# Reading an Interface Through Its Substitutions: A Nanobody Against a Phage Minor Capsid Protein

The target is a minor capsid protein from a bacteriophage, from Coriobacteriia.

Target sequence: MAPDVMEAAKAAIEALGYGPVLLTRLAASRGHDDAVVLRPMPTADAVRHMDGTRRVGYVLQVIVKDTSEAKAMGDAYDLADALDGADLSSPTGSYGFTSAALYTEPQEITPPEGGPYLWEFRIKATITIEKG

Starting nanobody, with both chains numbered sequentially from their first residue: QVQLVESGGGLVQPGGSLRLSCVDSRSTLRILAGNWYRQAPGKERELVAALSFRDRTDYADSVKGRFTISRDNAKNTVYLQMRDLKPEDTAVYYCNLVFKFRLRPTPWGQGTQVTVSS

Computed backbone of the complex, before any changes:
């Protein structure tokens, strides 16, 4: 089973009162002008242990969409602060969780013409995946 | 072990007011969010009010304008101020809290009964 880090992060963001949290590609989220989009990024710091377990930096992109520039930016900084150091343990046990940390600071993405403001940051969750 | 306590419920006449309190005596961590739900007999638990990170609020349409969610950081407590209570507000009210680091809602407590009847 694939590690459900995206689902753990979605639950954490929603628990903080943000959303809807969408796991679709950014372009597919066009019907939601006020939302958070989560995307997986290339993994970091992969290490394979002798017992076949893998320790990986699971990198998440968090994109805040809002029709208000101040809200998009403020929410991005607030979420980055809240998720830095957060417990993103899997409720299903699909991976071992070690830590989560801010990976890149919030920055603006050029919005599509007529579209909402977009701000993004990245979180790295250090996790352990058991061999299958 | 979670020690979440809802309190402040009671019997009140239509048009009356109550203030519910939500506290977890075990935690010294900062509250980042809090929610109030209610469940009437035979119905599903429904979200009533939400206090998000940085104190943005959201309310169910049925209570908007009558209920106010707030917190007191010094007491590490989240409140639900209910005004202009109606018989349809009769339910057991439950809260949960989201603390820094954990970012998961606390398990449900026993709840507090609110009864609105003439």
């Amino acid at each position: 089973m694939a590690p459900d880090v995206m689902e753990a992060a979605k639950a954490a963001i929603e628990a903080l009162g943000y959303g809807p949290v969408l796991l679709t590609r950014l372009a597919a989220s066009r019907g939601h002008d006020d939302a958070v989009v989560l995307r997986p990024m290339p993994t970091a710091d992969a290490v394979r242990h002798m017992d076949g377990t893998r320790r990986v930096g699971y990198v998440l992109q968090v994109i805040v969409k809002d029709t208000s520039e101040a809200k998009a930016m403020g929410d991005a900084y607030d979420l980055a602060d809240a998720l830095d150091g957060a417990d993103l343990s899997s409720p299903t046990g699909s991976y071992g969780f070690t830590s989560a940390a801010l990976y890149t600071e919030p920055q603006e993405i050029t919005p599509p013409e007529g579209g909402p403001y977009l701000w993004e940051f990245r979180i790295k969750a250090t996790i352990t995946i058991e061999k299958g | 072990q979670v020690q979440l306590v809802e309190s402040g419920g009671g019997l009140v006449q239509p048009g009356g007011s109550l203030r519910l309190s939500c506290v977890d005596s075990r935690s010294t961590l900062r509250i980042l969010a809090g929610n109030w739900y209610r469940q009437a007999p035979g119905k599903e638990r429904e979200l009533v009010a939400a206090l998000s990170f940085r104190d943005r609020t959201d309310y169910a349409d049925s209570v908007k304008g009558r209920f106010t969610i707030s917190r007191d950081n010094a007491k590490n407590t989240v409140y639900l101020q209910m005004r202009d209570l109606k018989p349809e507000d009769t339910a057991v009210y439950y809260c949960n809290l989201v603390f820094k680091f954990r970012l998961r809602p606390t398990p449900w407590g026993q709840g507090t009964q609110v009864t609105v009847s003439s």

Every structure and every binding outcome described here is a computed prediction, not a laboratory measurement.

## 1. A33T, S52P and R54Y

The candidate carrying A33T in CDR1 with S52P and R54Y in CDR2 is probably a worse binder than the starting design. In the starting design, the binder's A33 packs against the target's L16, S52 sits against G17, and R54 packs on D78 and forms a salt bridge with it. In the candidate, T33 keeps the L16 contact and its side chain hydrogen-bonds to the backbone of A15. P52 makes only a slight contact with L16. Y54 turns to G17 and Y18, with a side-chain hydrogen bond to the backbone of G17. The likeliest cost is the charge: tyrosine cannot replace arginine's salt bridge to an aspartate. The three substitutions came together, however, so their shares cannot be separated. The starting design remains the running best.

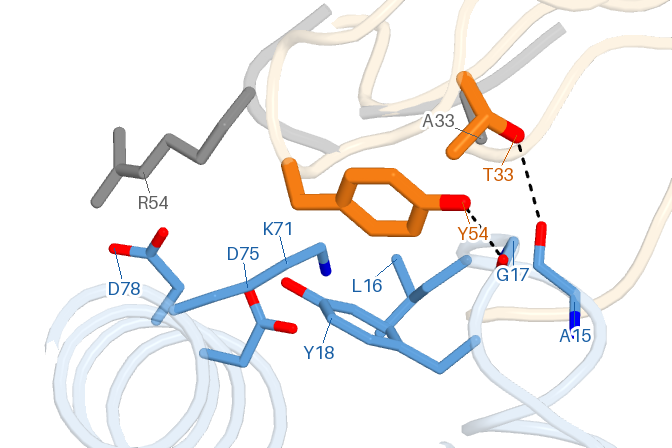
Close-up of R54Y and A33T, with the old side chains in gray, the new ones in orange and the target's residues, including A15, L16, G17, Y18 and D78, in blue. The close-ups each come from a single predicted structure, whose polar contacts are dashed; the text goes by what most predictions agree on, which may be fewer bonds.

## 2. K100R

Against the target, K100R in CDR3 makes for a better binder, by prediction. The original K100 uses its side chain to hydrogen-bond to the backbone of the target's D81. R100 keeps that bond and adds a salt bridge with the acidic side chain of D81. Both residues are positively charged, but arginine's larger, flatter charged group can make several polar contacts at once, which may be why it suits this spot better. With only one substitution, the predicted gain belongs to K100R itself. It is carried forward, and the running best now has R100.

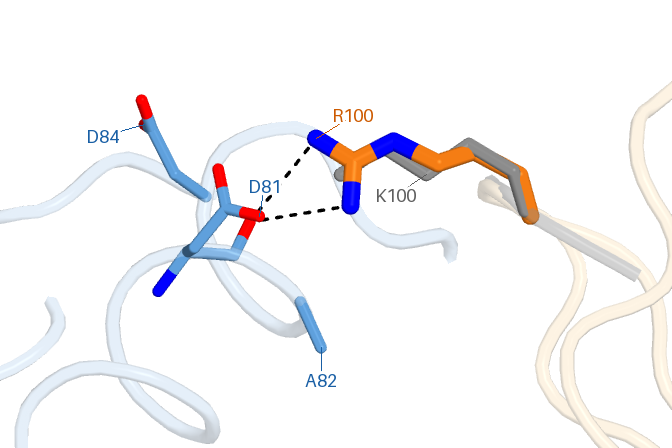
Close-up of K100R, with the target's D81, A82 and D84.

## 3. S52V, R54I and R104Y

In terms of binding the target, S52V, R54I and R104Y together presumably make the binder far inferior to the running best. There, R54 packs on D78 and forms salt bridges with both D78 and D81, while R104 in CDR3 pairs with D87. I54 has no steady contact with the target, and Y104 only grazes D87 and S89. V52 does gain packing on L16, R56 gains a hydrogen bond to Y18, and R100 packs on D81, but F53 loses its backbone hydrogen bond with the backbone of L16. The plausible reason is the loss of two positive charges facing target acids, which a little extra hydrophobic contact does not repay. The running best is unchanged.

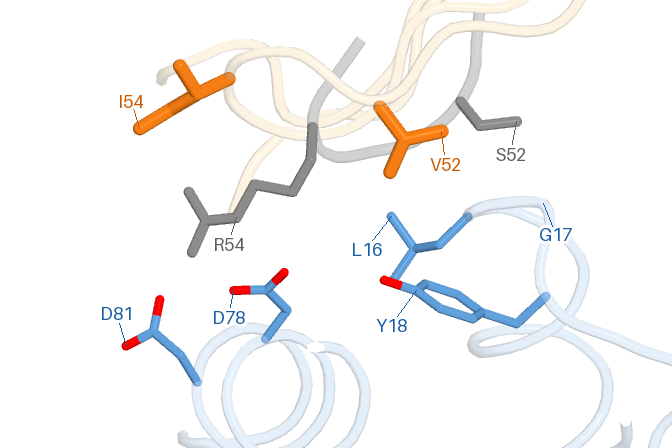
Close-up of R54I and S52V, with the target's L16, G17, Y18, D78 and D81.

## 4. F53R, R54K and P105V

Introducing F53R, R54K and P105V into the binder is predicted to lower its affinity for the target by a large margin. In the running best, F53 packs on L16, Y18, D78 and A82, and its backbone hydrogen-bonds with that of L16. R54 holds D78 and D81, and P105 in CDR3 rests on A15. The prediction does not settle on a dependable arrangement for this candidate, so its new contacts cannot be read. One plausible problem is R53, which puts a charge where a hydrophobic ring had met L16 and A82. Whether R54K or P105V also does harm is not resolved. None of the three is kept.

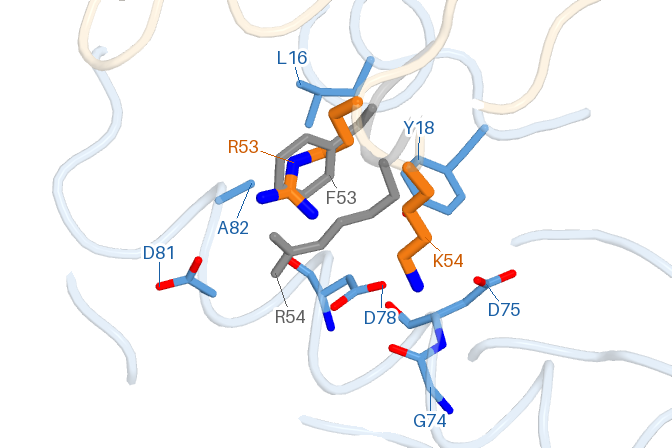
Close-up of F53R and R54K, the variant laid onto the earlier design's pose, with target residues including L16, Y18, D78, D81 and A82.

## 5. F53W, R54K and L103V

The interface with the target after F53W, R54K and L103V is plausibly far less stable than the running best's. The residues replaced are F53, with its broad contact around L16 and Y18; R54, with its two salt bridges; and L103 in CDR3, which packs on A12, L16 and A86. Again the modelled complex is too uncertain for the new contacts to be described. All three substitutions preserve general character, aromatic for aromatic, positive for positive and aliphatic for aliphatic, so the loss may be one of size and fit: tryptophan is bulkier than phenylalanine, and valine is shorter than leucine. Which of them matters most is unknown. The running best stands.

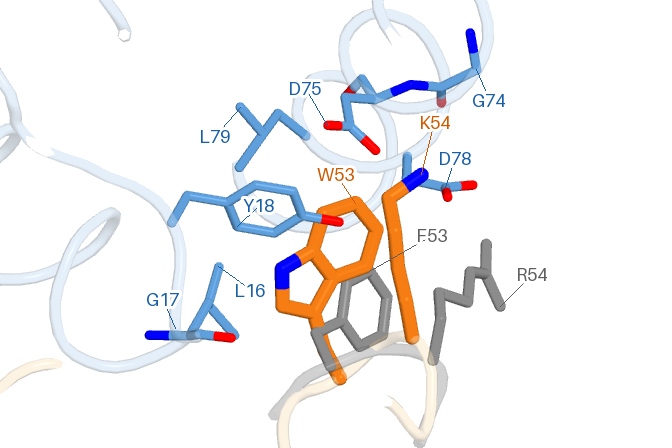
Close-up of F53W and R54K, the variant laid onto the earlier design's pose, with target residues including L16, G17, Y18, D75 and D78.

## 6. F53E, R56D and L103Y

The predicted affinity conferred by F53E, R56D and L103Y trails that of the running best by a wide margin. F53 and L103 supply hydrophobic contacts, F53 around L16 and A82 and L103 on A12, L16 and A86. R56, in CDR2, lies close to the target's K71, a like charge, so an acid there might look attractive. No trustworthy placement emerges for the new side chains. A reasonable inference is that E53 suffers from its negative charge, since the residue it replaces packs on D78, itself an acid. The candidate cannot show whether R56D would help or hurt alone. The running best stays as it was.

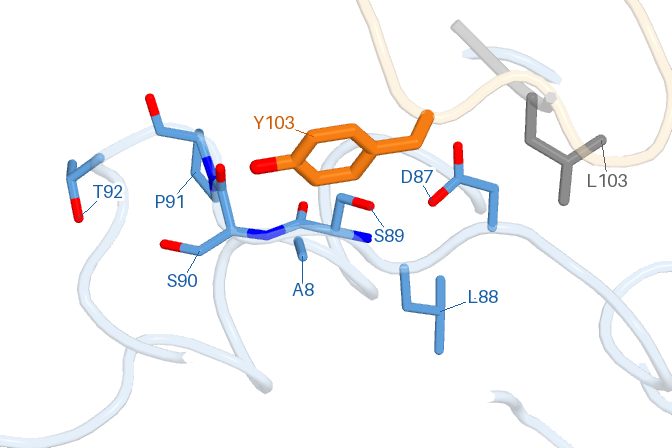
Close-up of L103Y, the variant laid onto the earlier design's pose, with target residues including A8, D87, L88 and S89.

## 7. F53L

The candidate with F53L alone is probably a neutral change. L53 still packs on Y18 and D78, but it gives up the contacts with L16 and A82 and the backbone hydrogen bond with L16. Elsewhere, R56 gains a hydrogen bond to Y18, while R54 loses its salt bridge with D81. Leucine is smaller than phenylalanine but still hydrophobic, which may be why the position tolerates it. Because the two designs are predicted to bind about equally well, F53 stays in the running best.

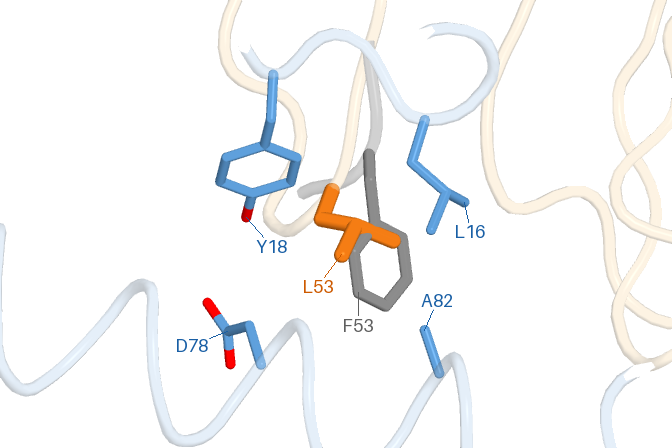
Close-up of F53L, with the target's L16, Y18, D78 and A82.

## 8. R54Q

Against the target, R54Q makes for a worse binder, as modelled. R54 packs on D78 and forms salt bridges with D78 and D81. Q54 still packs on D78 and hydrogen-bonds to it, but both salt bridges are gone. Glutamine is polar yet uncharged, so it can address an aspartate without balancing its charge. This is a clean comparison: with nothing else altered, the predicted loss can be assigned to position 54. R54 is retained.

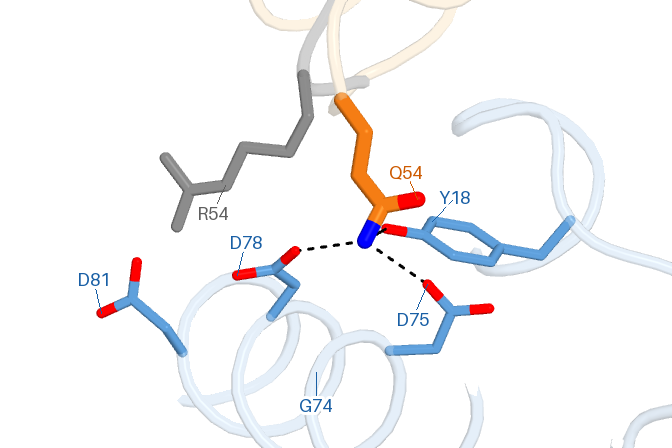
Close-up of R54Q, with the target's Y18, G74, D75, D78 and D81.

## 9. F53Y, F101T and R104Y

In terms of binding the target, F53Y, F101T and R104Y presumably make the binder much inferior to the running best. F53 has its packing around L16 and Y18, F101 in CDR3 makes a backbone-to-backbone hydrogen bond with D87, and R104 forms a salt bridge with D87. The candidate's own contacts cannot be read with any confidence. F53Y adds only a hydroxyl group, whereas F101T removes an aromatic ring and R104Y removes a positive charge, so the latter two are the larger chemical changes. That is only a hint, and the contacts do not settle the cause. Nothing is carried forward.

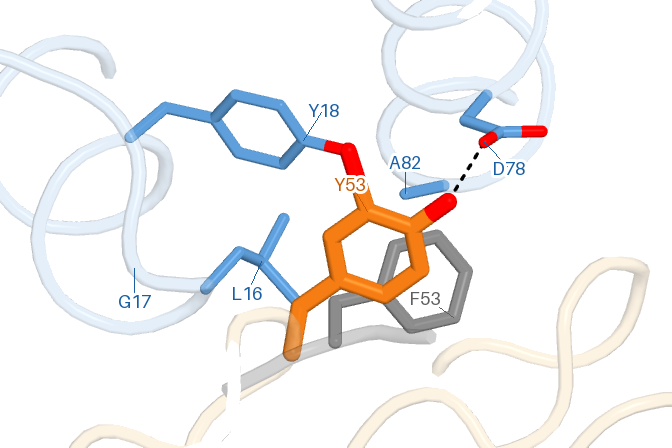
Close-up of F53Y, with the target's L16, G17, Y18, D78 and A82.

## 10. S52M, R54W and R100F

Introducing S52M, R54W and R100F into the binder is expected to lower its affinity for the target severely. In the running best, S52 makes only slight contact with L16 and G17, but R54 bridges D78 and D81, and R100 adds both a salt bridge with D81 and a hydrogen bond to its backbone. No reliable picture of the altered interface is available. The likely reason is that two positive charges facing acidic residues have been exchanged for uncharged aromatic rings. S52M cannot be judged separately. The running best keeps all three original residues.

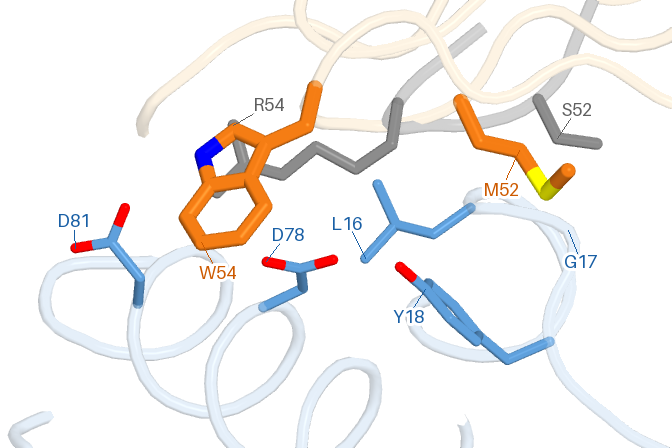
Close-up of R54W and S52M, with the target's L16, G17, Y18, D78 and D81.

## 11. L32Q

The interface with the target after L32Q is plausibly less stable than before. L32, in CDR1, packs on L16, and Q32 still does so. The binder's R102 even gains a salt bridge with D87. The contact list therefore does not show an obvious loss, but the chemistry suggests one: glutamine's polar amide is a poorer partner for a leucine side chain than another leucine is. As a lone substitution, L32Q carries the predicted deficit itself. L32 stays.

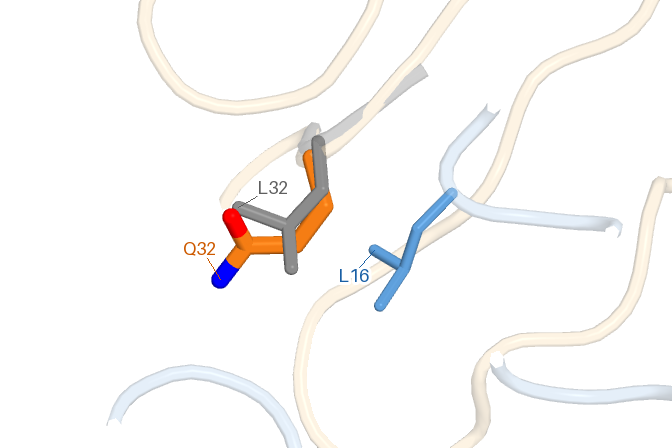
Close-up of L32Q, with the target's L16.

## 12. A33G, R54H and L103K

The predicted affinity conferred by A33G, R54H and L103K falls far short of the running best's. A33 packs on L16, R54 bridges D78 and D81, and L103 packs on A12, L16 and A86. The prediction gives no firm placement for the replacements. L103K is a plausible contributor, because it brings a charged group to a patch of alanine and leucine side chains. R54H and A33G may add to the loss, and the combination cannot apportion it. The running best is still the starting design with K100R.

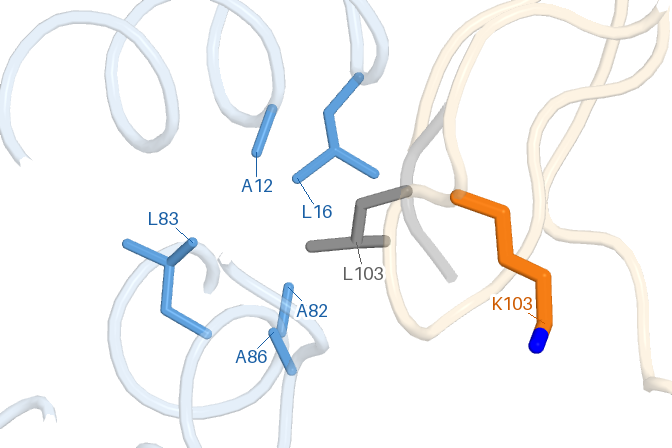
Close-up of L103K, the variant laid onto the earlier design's pose, with the target's A12, L16, A82, L83 and A86.

## 13. A33V, F53L and R104K

The candidate combining A33V, F53L and R104K is probably a better binder. V33 packs on L16, as A33 did. L53 keeps Y18 and D78 but loses L16 and A82, along with the backbone hydrogen bond to L16. K104 has no steady contact, so the salt bridge with D87 disappears, as does the one between R54 and D81. In return, R56 gains a hydrogen bond to Y18 and a salt bridge with D78. Valine offers more hydrophobic surface to L16 than alanine, which may help. F53L was neutral alone, but the set does not show whether A33V, R104K or the combination brings the gain. All three are carried forward, joining R100 in the new running best.

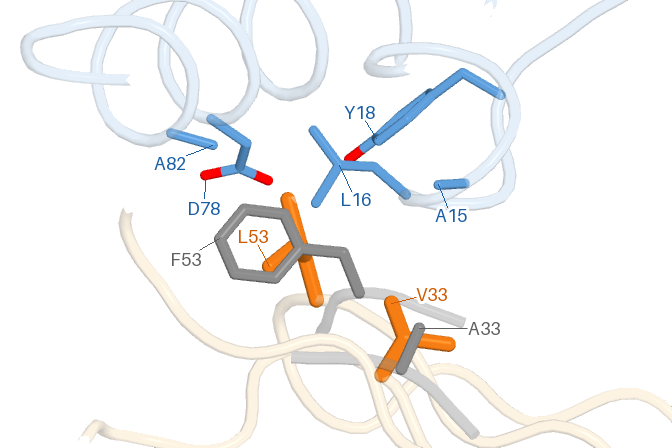
Close-up of F53L and A33V, with the target's A15, L16, Y18, D78 and A82.

## 14. R30S, S52Y and R102I

Against the target, R30S, S52Y and R102I make for a better binder, again by prediction. Position 30, in CDR1, has no steady contact before or after, and position 102, in CDR3, only brushes D87 in both versions. The visible change is at position 52: S52 touches L16 lightly, whereas Y52 packs on both L16 and G17. R56 meanwhile loses its hydrogen bond to Y18 and its salt bridges with D75 and D78. Tyrosine's larger aromatic surface is a plausible source of the gain, although the other two substitutions have not been tested apart from it. All three are carried forward into the running best.

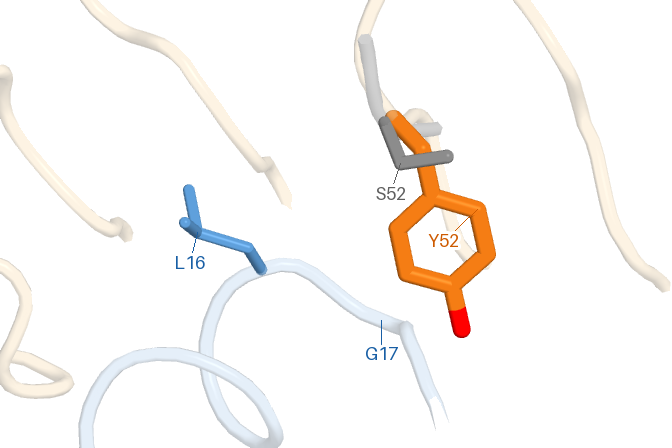
Close-up of S52Y, with the target's L16 and G17.

## 15. R56H, F101K and K104D

In terms of binding the target, R56H, F101K and K104D presumably make the binder inferior to the running best. R56 now has only a slight contact with G17, and H56 has none that is steady. K101 retains the backbone hydrogen bond with D87 but loses F101's packing on G85. D104 loses K104's light contact with D87 and S89. Farther off, Y52 no longer packs on L16, nor L103 on L83. One plausible fault is D104, a negative charge introduced where its predecessor touched the acidic D87. The three effects remain entangled, and the running best is unchanged.

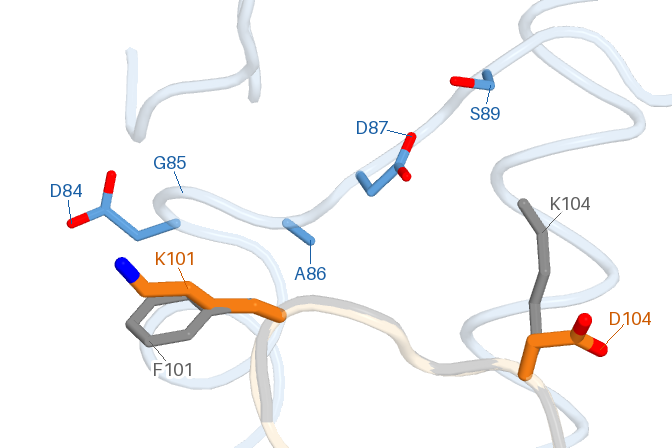
Close-up of F101K and K104D, with the target's D84, G85, A86, D87 and S89.

## 16. Y52V, V98Y and P105Y

Introducing Y52V, V98Y and P105Y into the binder is predicted to lower its affinity for the target greatly. Yet many contacts survive: V52 still packs on L16 and G17, Y98 on A15 and now L16, and Y105 on A15. L53 gains L16, and R56 gains Y18. The recorded loss is at L103, which no longer packs on L16 or L83. Two bulky tyrosines in CDR3 may crowd that leucine out, but the contacts do not fully explain so large a drop. The substitutions are not kept.

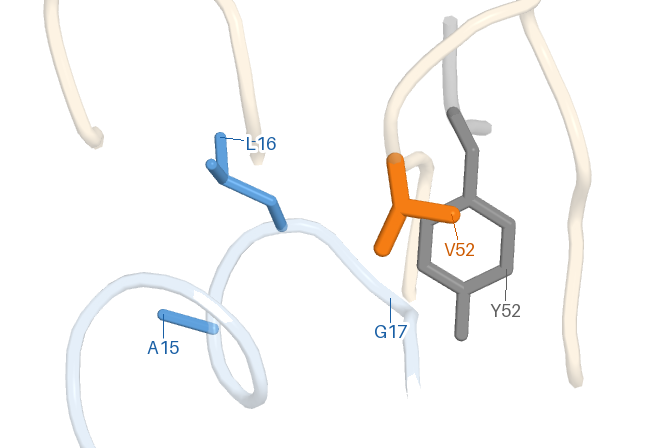
Close-up of Y52V, with the target's A15, L16 and G17.

## The resulting design

The best design overall is the candidate from section 14. It differs from the starting nanobody by R30S, A33V, S52Y, F53L, K100R, R102I and R104K, and it is predicted to bind far better.

Best design: QVQLVESGGGLVQPGGSLRLSCVDSRSTLSILVGNWYRQAPGKERELVAALYLRDRTDYADSVKGRFTISRDNAKNTVYLQMRDLKPEDTAVYYCNLVFRFILKPTPWGQGTQVTVSS

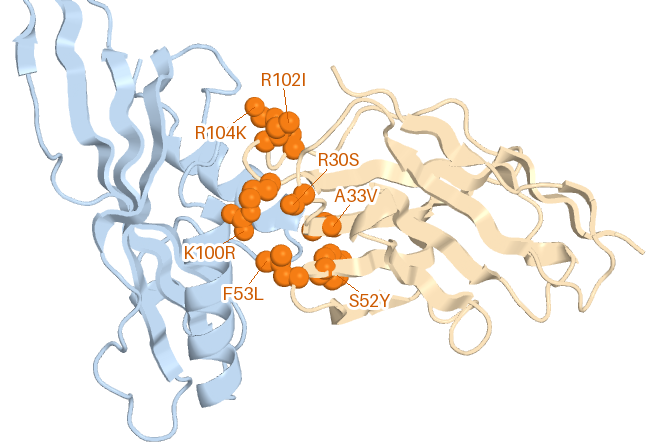
The whole final complex, with the target in pale blue, the binder in pale orange and the side chains that differ from the start shown as orange spheres.

## What this target wants from a binder

The predictions favor a binder that joins a hydrophobic patch to well-placed positive charges. The target's A12, A15 and L16 call for nonpolar side chains. L32 serves better than glutamine in a direct comparison. V33 and Y52 appear in improved combinations, though neither was isolated. At position 53, phenylalanine and leucine are nearly interchangeable, while tryptophan, tyrosine, arginine and glutamate appear only in failing combinations. Leucine is the safest choice at 103, since valine, tyrosine and lysine all accompany large losses. V98 and P105 both pack on A15, and the candidates that alter them fare much worse, again only in combination.

The acidic D78 and D81 call for arginine. At position 54, every replacement tried falls behind, and glutamine does so alone. At position 100, arginine outperforms lysine in a direct comparison. F101 contributes packing on G85 and a backbone hydrogen bond with D87, and its replacements appear only in weaker candidates. Position 104 tolerates lysine, while tyrosine and aspartate there accompany losses.

What to avoid, then, is removing the positive charge at 54 or 100, placing polar or charged groups against the alanine and leucine patch, and adding negative charge near the target's aspartates. The first warning has the firmest support, from R54Q alone; the other two rest partly on combined substitutions and remain more tentative.